Side-chain substitutions in an antibody against a Pseudomonas DUF7693 protein

One arginine stood out on the target's surface: in the starting model, it lay against an antibody phenylalanine, paired with an aspartate and hydrogen-bonded to the antibody's backbone. It belonged to a DUF7693 domain-containing protein from Pseudomonas, and the binder was an antibody Fv. Every structure here, and every gain, loss or tie, was computed rather than measured.

The target sequence, possibly one domain of the protein, was: MTATAATVSAREAYQVLKDMALETRVISACAAADDTVSVETDGWRMVLLTQGTVLVGCQHCRSPDGRHGSLDSWQRYGTNPVALMSTWEHAQVERLLSVSQRQLHDTPV

The starting Fv was: VH: QVQLVQSGAEVKKPGASVKVSCKAFGYTSTRRSIHWVRQAPGQGLEWVGWINKKSGETNYAQKFQGRVTMTRDTSISTAYMELSRLRSDDTAVYYCARNKKSVPYFRIWGQGTMVTVSS VL: DIQMTQSPSSVSASVGDRVTIACRASESISFFVNWYQQRPGKAPQLLIYAADFLASGVPSRFSGSGSGTDFTLTINSLQPEDFATYYCQQFLRSSYTFGGGTKLEIK

A model of the two together, with the target as the first chain:
Amino acid sequence: MTATAATVSAREAYQVLKDMALETRVISACAAADDTVSVETDGWRMVLLTQGTVLVGCQHCRSPDGRHGSLDSWQRYGTNPVALMSTWEHAQVERLLSVSQRQLHDTPV
Amino acid sequence: QVQLVQSGAEVKKPGASVKVSCKAFGYTSTRRSIHWVRQAPGQGLEWVGWINKKSGETNYAQKFQGRVTMTRDTSISTAYMELSRLRSDDTAVYYCARNKKSVPYFRIWGQGTMVTVSS
Amino acid sequence: DIQMTQSPSSVSASVGDRVTIACRASESISFFVNWYQQRPGKAPQLLIYAADFLASGVPSRFSGSGSGTDFTLTINSLQPEDFATYYCQQFLRSSYTFGGGTKLEIK
């Protein structure tokens, strides 16, 4: 009813992805599992969907203040945060996810 | 709708090998890994390793390096786990598991295969 | 490798109670923790993934929280069907270590 402040919109989730692409938000943790990559950035938690190295969606996210968004709820209103990204933003986030996985996995002794 | 069906129970002697199969039915993706997890009687869950069905890439828990081999046959949607040089403490239920589309973690589990190693 | 320590190893509680189960990682794992429920004689089932996202079909009385090294699973109004053993699992670095489990007994 008045619970609109309890959710993360597709536009807001896209803004987080855009900020990652611009490197104004830094990926602080990253874990890959088959067709997903889980990331933490500025207290945001995102479970991203991939096909190989290609970013294809955002399954779930949670804001630092505890609000959540999901692909199911966003599809009710006709948009997926990843679909809002430019070609450049796609390429940047995909590169940053790949680099972050290597750096976080390749921790020195 | 997606199901993982495992081969039947096995009784083995110490020093032998066992090969457990895990066949996928319904909608499946060969890009998703099949994980193997075991549980000794009255004990907790222990991750054994995974195999990516498309690439054949594997990753084994350190404890099982050198004794476990995971393989697959994509033409029949089946993954296999072979454990060699069996000991009595390998007695356990062995599960295969995978994630479901759009859910990133072990959502779908096989029914388990009891492997008993007894002298 | 990363060790996952669960506490308590068992707990007895009544229907309607609030139960909290803890899991601690030997090093920081951000939010990369899953929770599974295993009923007697059954395969484990995913409850919560990525620390606090409920799996589809899981009742809202279940919740997860935590970050870094300390994580919790909470059941807010215990039901008879919640009699089970609960496991945490880390998924950092493409390995998947489980905690030792917490057995929940309903009085």

Binder residues carry HC or LC for the heavy or light chain, and residues without a prefix are the target's. Numbering is sequential along each chain. The LC covered the strands around that arginine, R45, while the HC reached an acidic loop at D34 and D35. Each candidate was made from the running best and compared with it.

1. The first candidate carried LC F31P and LC S94N, and predicted affinity decreased sharply. LC F31, in CDR-L1, had rested across S38, V39, E40 and R45, whereas LC S94 only grazed the target. The variant could not be placed reliably, perhaps because proline removed a broad ring and constrained the loop.

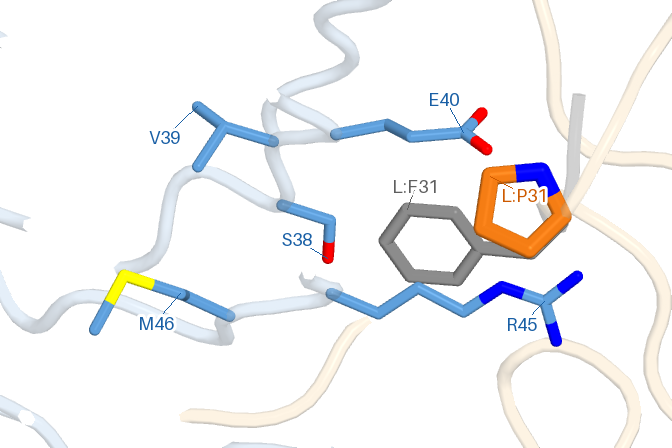
LC F31P is shown near S38, V39, E40 and R45, with the old side chain gray, the new one orange and target residues blue. The close-ups each come from a single predicted structure, whose polar contacts are dashed; the text counts only contacts that most of the models share.

2. With HC P104Q, HC Y105N and LC S30M, the modelled interaction got much weaker. In CDR-H3, HC P104 had sat against T36 and V47, and HC Y105 had hydrogen-bonded to S38; LC S30 had bonded to E40. No dependable structure emerged to show which change mattered.

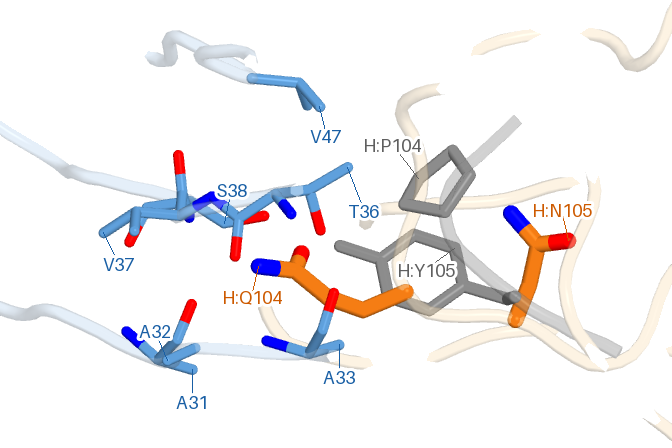
HC P104Q and HC Y105N are overlaid on the earlier pose beside T36, S38 and V47.

3. The pair HC S33R and LC S30Y underperformed in silico. In CDR-H1, arginine exchanged serine's hydrogen bonds to D34 for a salt bridge and packing, while the LC tyrosine leaned on A29 and gave up the bond to E40. The new charge pair apparently did not repay those losses.

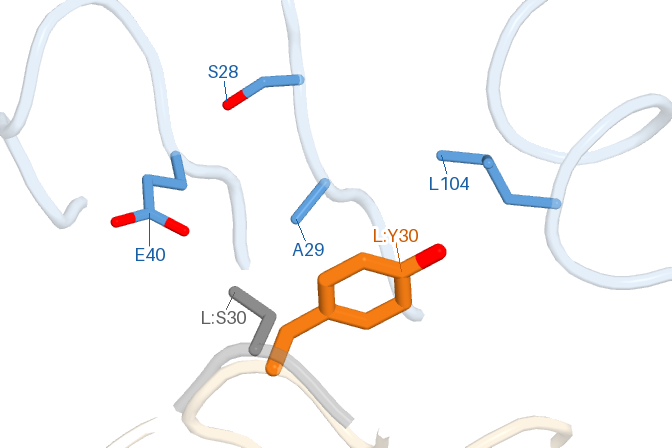
LC S30Y appears with S28, A29, E40 and L104.

4. LC S94H and LC Y96K, both in CDR-L3, left predicted binding about the same. The old residues had only skimmed the target around A32. Histidine now brushed D106 and lysine found no lasting partner, suggesting a tolerant edge of the interface. Neither substitution was kept.

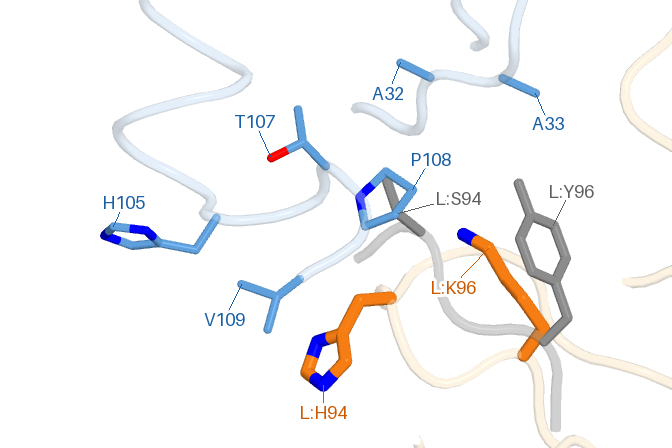
LC S94H and LC Y96K are drawn with A32, A33 and H105.

5. A candidate combining HC P104H, LC Y49W, LC A50V and LC D52K was strongly disfavored by the calculation. LC D52 had formed salt bridges with R45 and R62, so lysine there plausibly met repulsion. But the proline against V47 and the tyrosine bonded to H60 were also replaced, and no trustworthy pose resolved the cause.

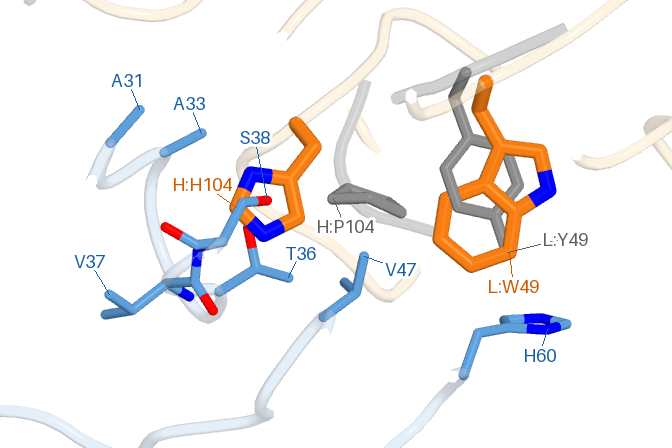
HC P104H and LC Y49W are superimposed on the earlier pose near T36, V47 and H60.

6. After HC Y105L and LC F32V, predicted affinity was essentially unchanged. LC F32 had covered A29, C30, A31 and S38; valine reached only A31. The HC leucine traded the S38 hydrogen bond for contact with A33. Elsewhere, HC H35 and HC N99 took over D34 from HC S33, a rearrangement that may have compensated. The starting design remained the running best.

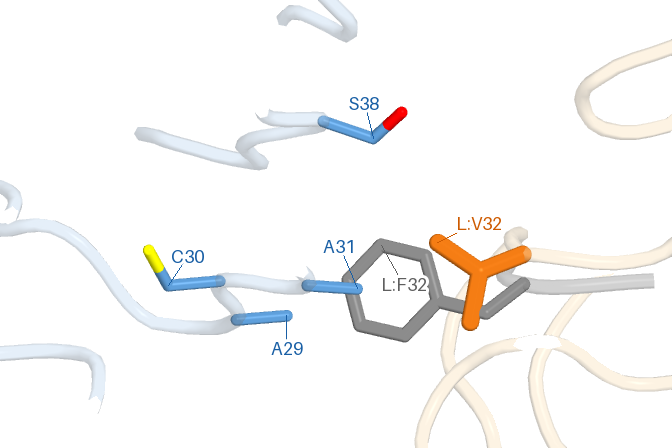
LC F32V is shown beside A29, C30, A31 and S38.

7. Next came HC P104T, LC F31E and LC F32W, and predicted binding was far weaker. The original side chains had all supplied nonpolar contact along the target's strands. The new arrangement was uncertain, but glutamate near E40 could have been repelled, and tryptophan may have been too bulky.

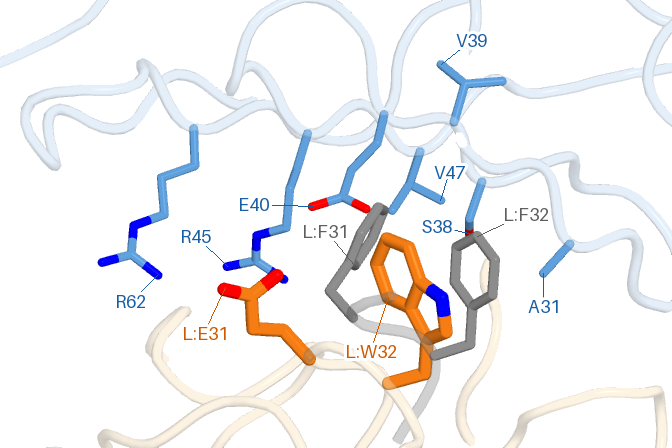
LC F32W and LC F31E appear with A31, S38, E40 and R45.

8. HC S102T, HC P104L and LC F32L together underperformed badly in silico. HC S102 had been peripheral, but the proline had lain against T36 and V47, and the phenylalanine over A29 to A31. With no reliable placement, the result only suggested that shape mattered beyond hydrophobic character.

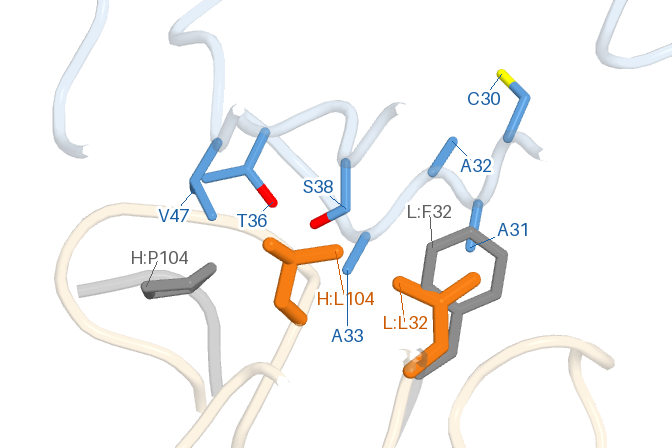
LC F32L and HC P104L are laid over the earlier pose near A31, T36, S38 and V47.

9. With HC V103T, LC D52E, LC F53Y and LC L92R, predicted affinity increased. In CDR-L2, the longer glutamate kept the salt bridges to R45 and R62 and added a hydrogen bond to H68. The tyrosine stayed on H60 but moved from C61 and R62 to H68. HC T103 made no steady contact, LC R92 touched only lightly, and LC S94 gained a bond to H105. Reaching H68 with the charge preserved was a plausible explanation, though no substitution was isolated. This candidate became the running best.

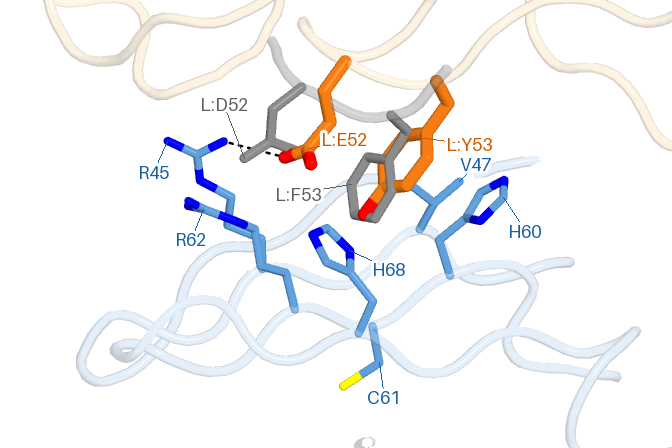
LC F53Y and LC D52E are drawn with R45, H60, R62 and H68.

10. HC G56R and LC F91Y made the modelled interaction stronger. In CDR-L3, tyrosine retained the ring's contact with A31 and also met S38, forming a hydrogen bond that suited its added hydroxyl. HC N99 settled against D34. HC position 56 had no stable contact before or after, so the tyrosine seemed the likelier contributor. Both substitutions were carried forward.

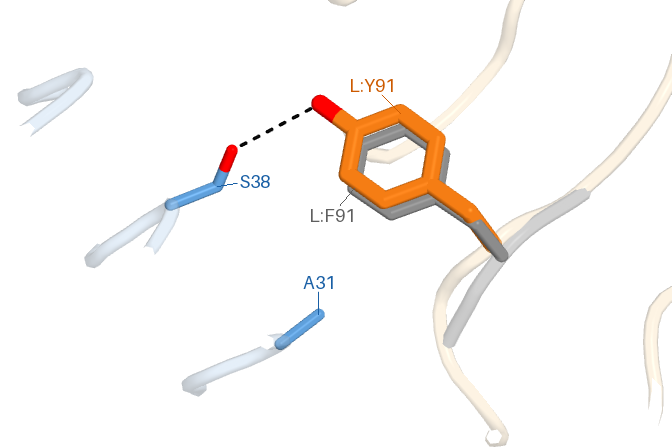
LC F91Y is shown with A31 and S38.

11. The set HC R31H, LC F31M, LC F32L and LC Y49F was heavily disfavored by the calculation. It removed both CDR-L1 rings from the target's strands, along with the hydroxyl of LC Y49, a framework residue that had bonded to H60. No convincing complex resulted; flexible aliphatic chains may have been poor stand-ins for flat rings.

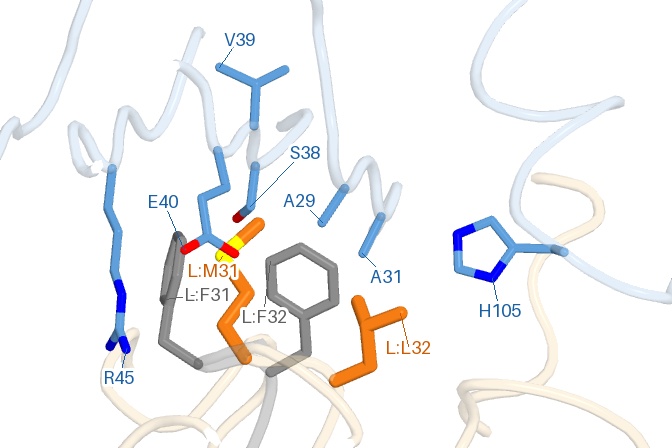
LC F31M and LC F32L appear beside A29, A31, S38, E40 and R45.

12. For HC R31S, HC S33G, HC N52H and HC N99S, predicted affinity held roughly level. Glycine lost the hydrogen bonds from HC S33 to D34, but HC S99 supplied a new bond to that aspartate, and the other substituted positions stayed marginal. D34 seemed able to accept a different donor. The running best was retained.

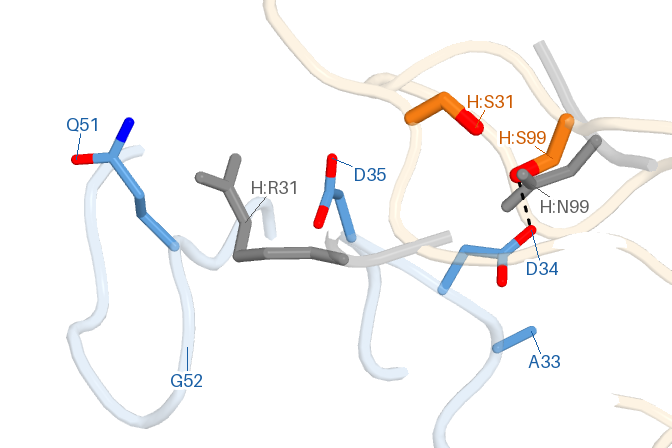
HC N99S and HC R31S are drawn near D34, D35 and Q51.

13. HC S33H, HC S102M, LC F32K and LC R92E brought a large decrease in predicted affinity. In the running best, HC S33 had bonded to D34, LC R92 had rested on L104, and LC F32 had covered the largely nonpolar patch around A31. Burying lysine there would probably have been costly, although the variant's position remained unresolved.

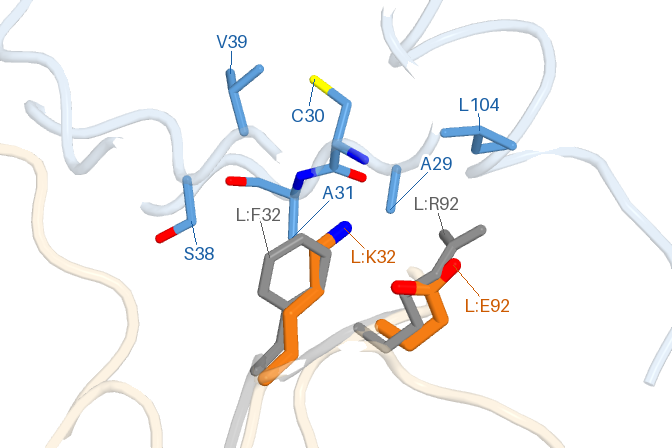
LC F32K and LC R92E are overlaid on the earlier pose with A29, A31, S38 and L104.

14. With LC E27F and LC F32Y, predicted binding was much weaker. LC E27 had scarcely reached V109, which made the closely engaged LC F32 the likelier source. An extra hydroxyl may not have fitted against A29 to A31, but there was no credible pose to confirm this.

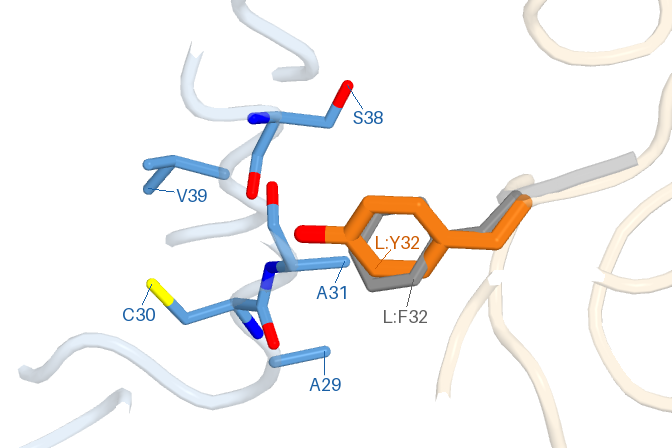
LC F32Y is superimposed on the earlier pose beside A29, C30, A31 and S38.

15. The candidate bearing LC F32M, LC Y49L, LC E52W and LC R92L underperformed by a wide margin in silico. Methionine preserved the phenylalanine's contacts and added V39. Tryptophan still bonded to H68 and lay against R45 and R62, but the salt bridges were gone. The leucines lost the H60 hydrogen bond and the L104 contact. Ample packing apparently could not replace matched charges and polar bonds.

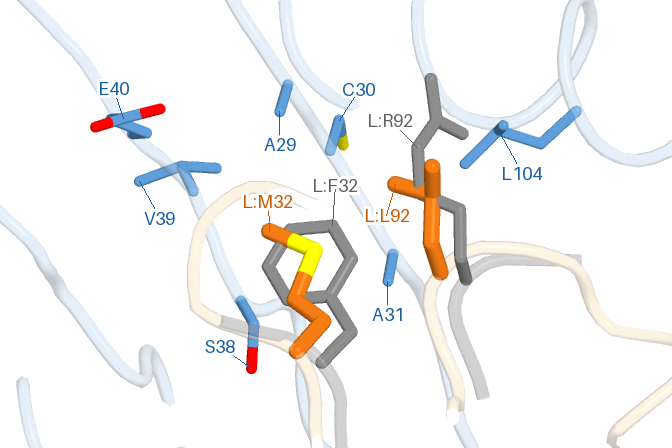
LC F32M and LC R92L appear with A29, A31, S38, V39 and L104.

16. HC R32Y, HC S102G and HC R107G were favored by the calculation. In CDR-H1, tyrosine replaced the salt bridge to D35 with a hydrogen bond and lay across both D34 and D35. The backbone of HC G102 also bonded to D35, perhaps helped by glycine's flexibility, while HC position 107 remained without a steady partner. HC N99 left D34 to bond with the backbone of A33, and LC Y53 gained a bond to H68. All three substitutions entered the running best, their separate contributions unknown.

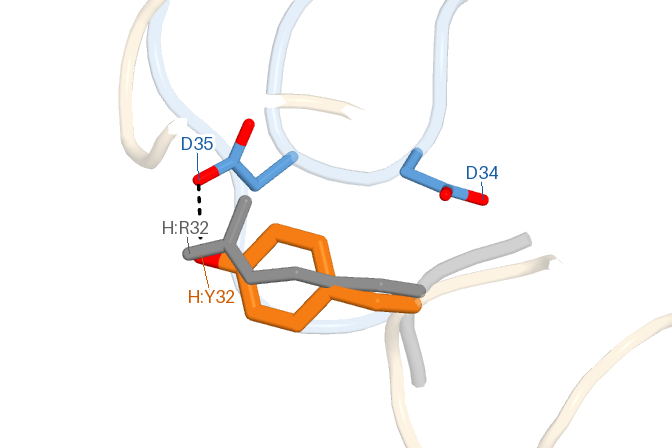
HC R32Y is shown with D34 and D35.

17. On introducing LC F31V, LC F32E and LC S94R, the modelled interaction got far weaker. LC S94 had merely brushed L104, whereas the rings had spanned the strands from A29 to R45. The new contacts could not be established, but a smaller side chain and a charge on nonpolar surface were plausible liabilities.

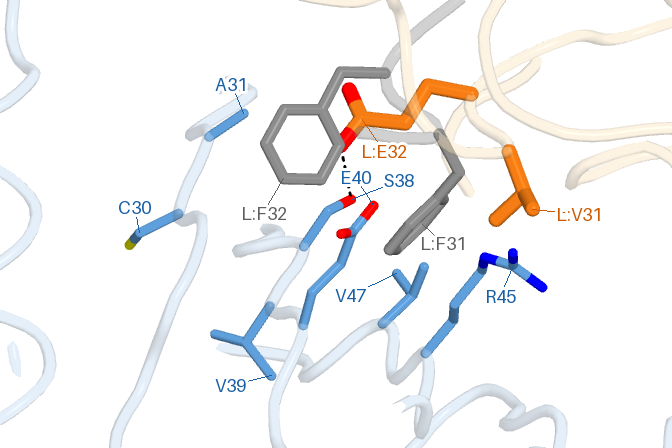
LC F32E and LC F31V are drawn beside A31, S38, E40 and R45.

18. With HC R31Y, LC F31R and LC S94D, predicted affinity decreased steeply. The new LC arginine formed a salt bridge with E40 but sat close to the positive R45 and no longer covered S38 and V39. LC E52 and LC Y53 both lost their bonds to H68. Added contacts from HC Y31 to Q51 and G52, and from LC D94 to H105, apparently fell short of offsetting this. The running best stood.

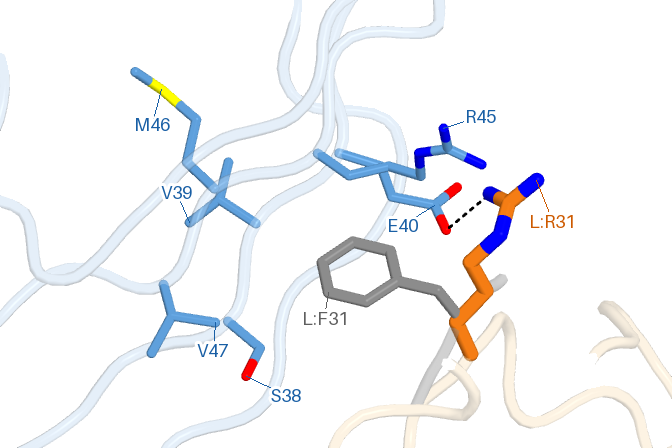
LC F31R appears with S38, V39, E40 and R45.

The best design overall was candidate 16, which inherited the substitutions of candidates 9 and 10 and far outperformed the start in silico, with a confidently predicted interface. Its sequence was: VH: QVQLVQSGAEVKKPGASVKVSCKAFGYTSTRYSIHWVRQAPGQGLEWVGWINKKSRETNYAQKFQGRVTMTRDTSISTAYMELSRLRSDDTAVYYCARNKKGTPYFGIWGQGTMVTVSS VL: DIQMTQSPSSVSASVGDRVTIACRASESISFFVNWYQQRPGKAPQLLIYAAEYLASGVPSRFSGSGSGTDFTLTINSLQPEDFATYYCQQYRRSSYTFGGGTKLEIK

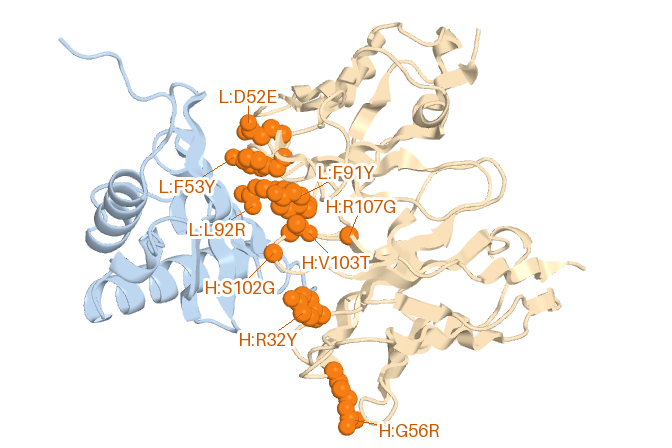
The whole final complex is shown with the target pale blue, the binder pale orange and side chains that differ from the start as orange spheres.

What, then, did this target want? On its strands, the predictions favored phenylalanines at LC 31 and LC 32, with proline retained at HC 104. Every candidate replacing any of these fared far worse, except the neutral pairing of LC F32V with HC Y105L, although each replacement came with other substitutions. Around the rings, the favored design offered hydroxyls: LC S30 for E40, LC Y91 for S38, LC Y49 for H60 and LC Y53 for H68.

Opposite R45 and R62, the predictions favored an acid at LC 52, where glutamate also reached H68. At the acidic loop, they favored neutral hydrogen-bonding groups, with HC Y32 and the HC G102 backbone at D35, HC S33 at D34 and HC N99 at the neighboring A33. A salt bridge there appeared unnecessary. The calculations disfavored combinations that put charges in place of the CDR-L1 rings, removed the acid at LC 52, replaced LC Y49 or placed a bulky residue at HC 33.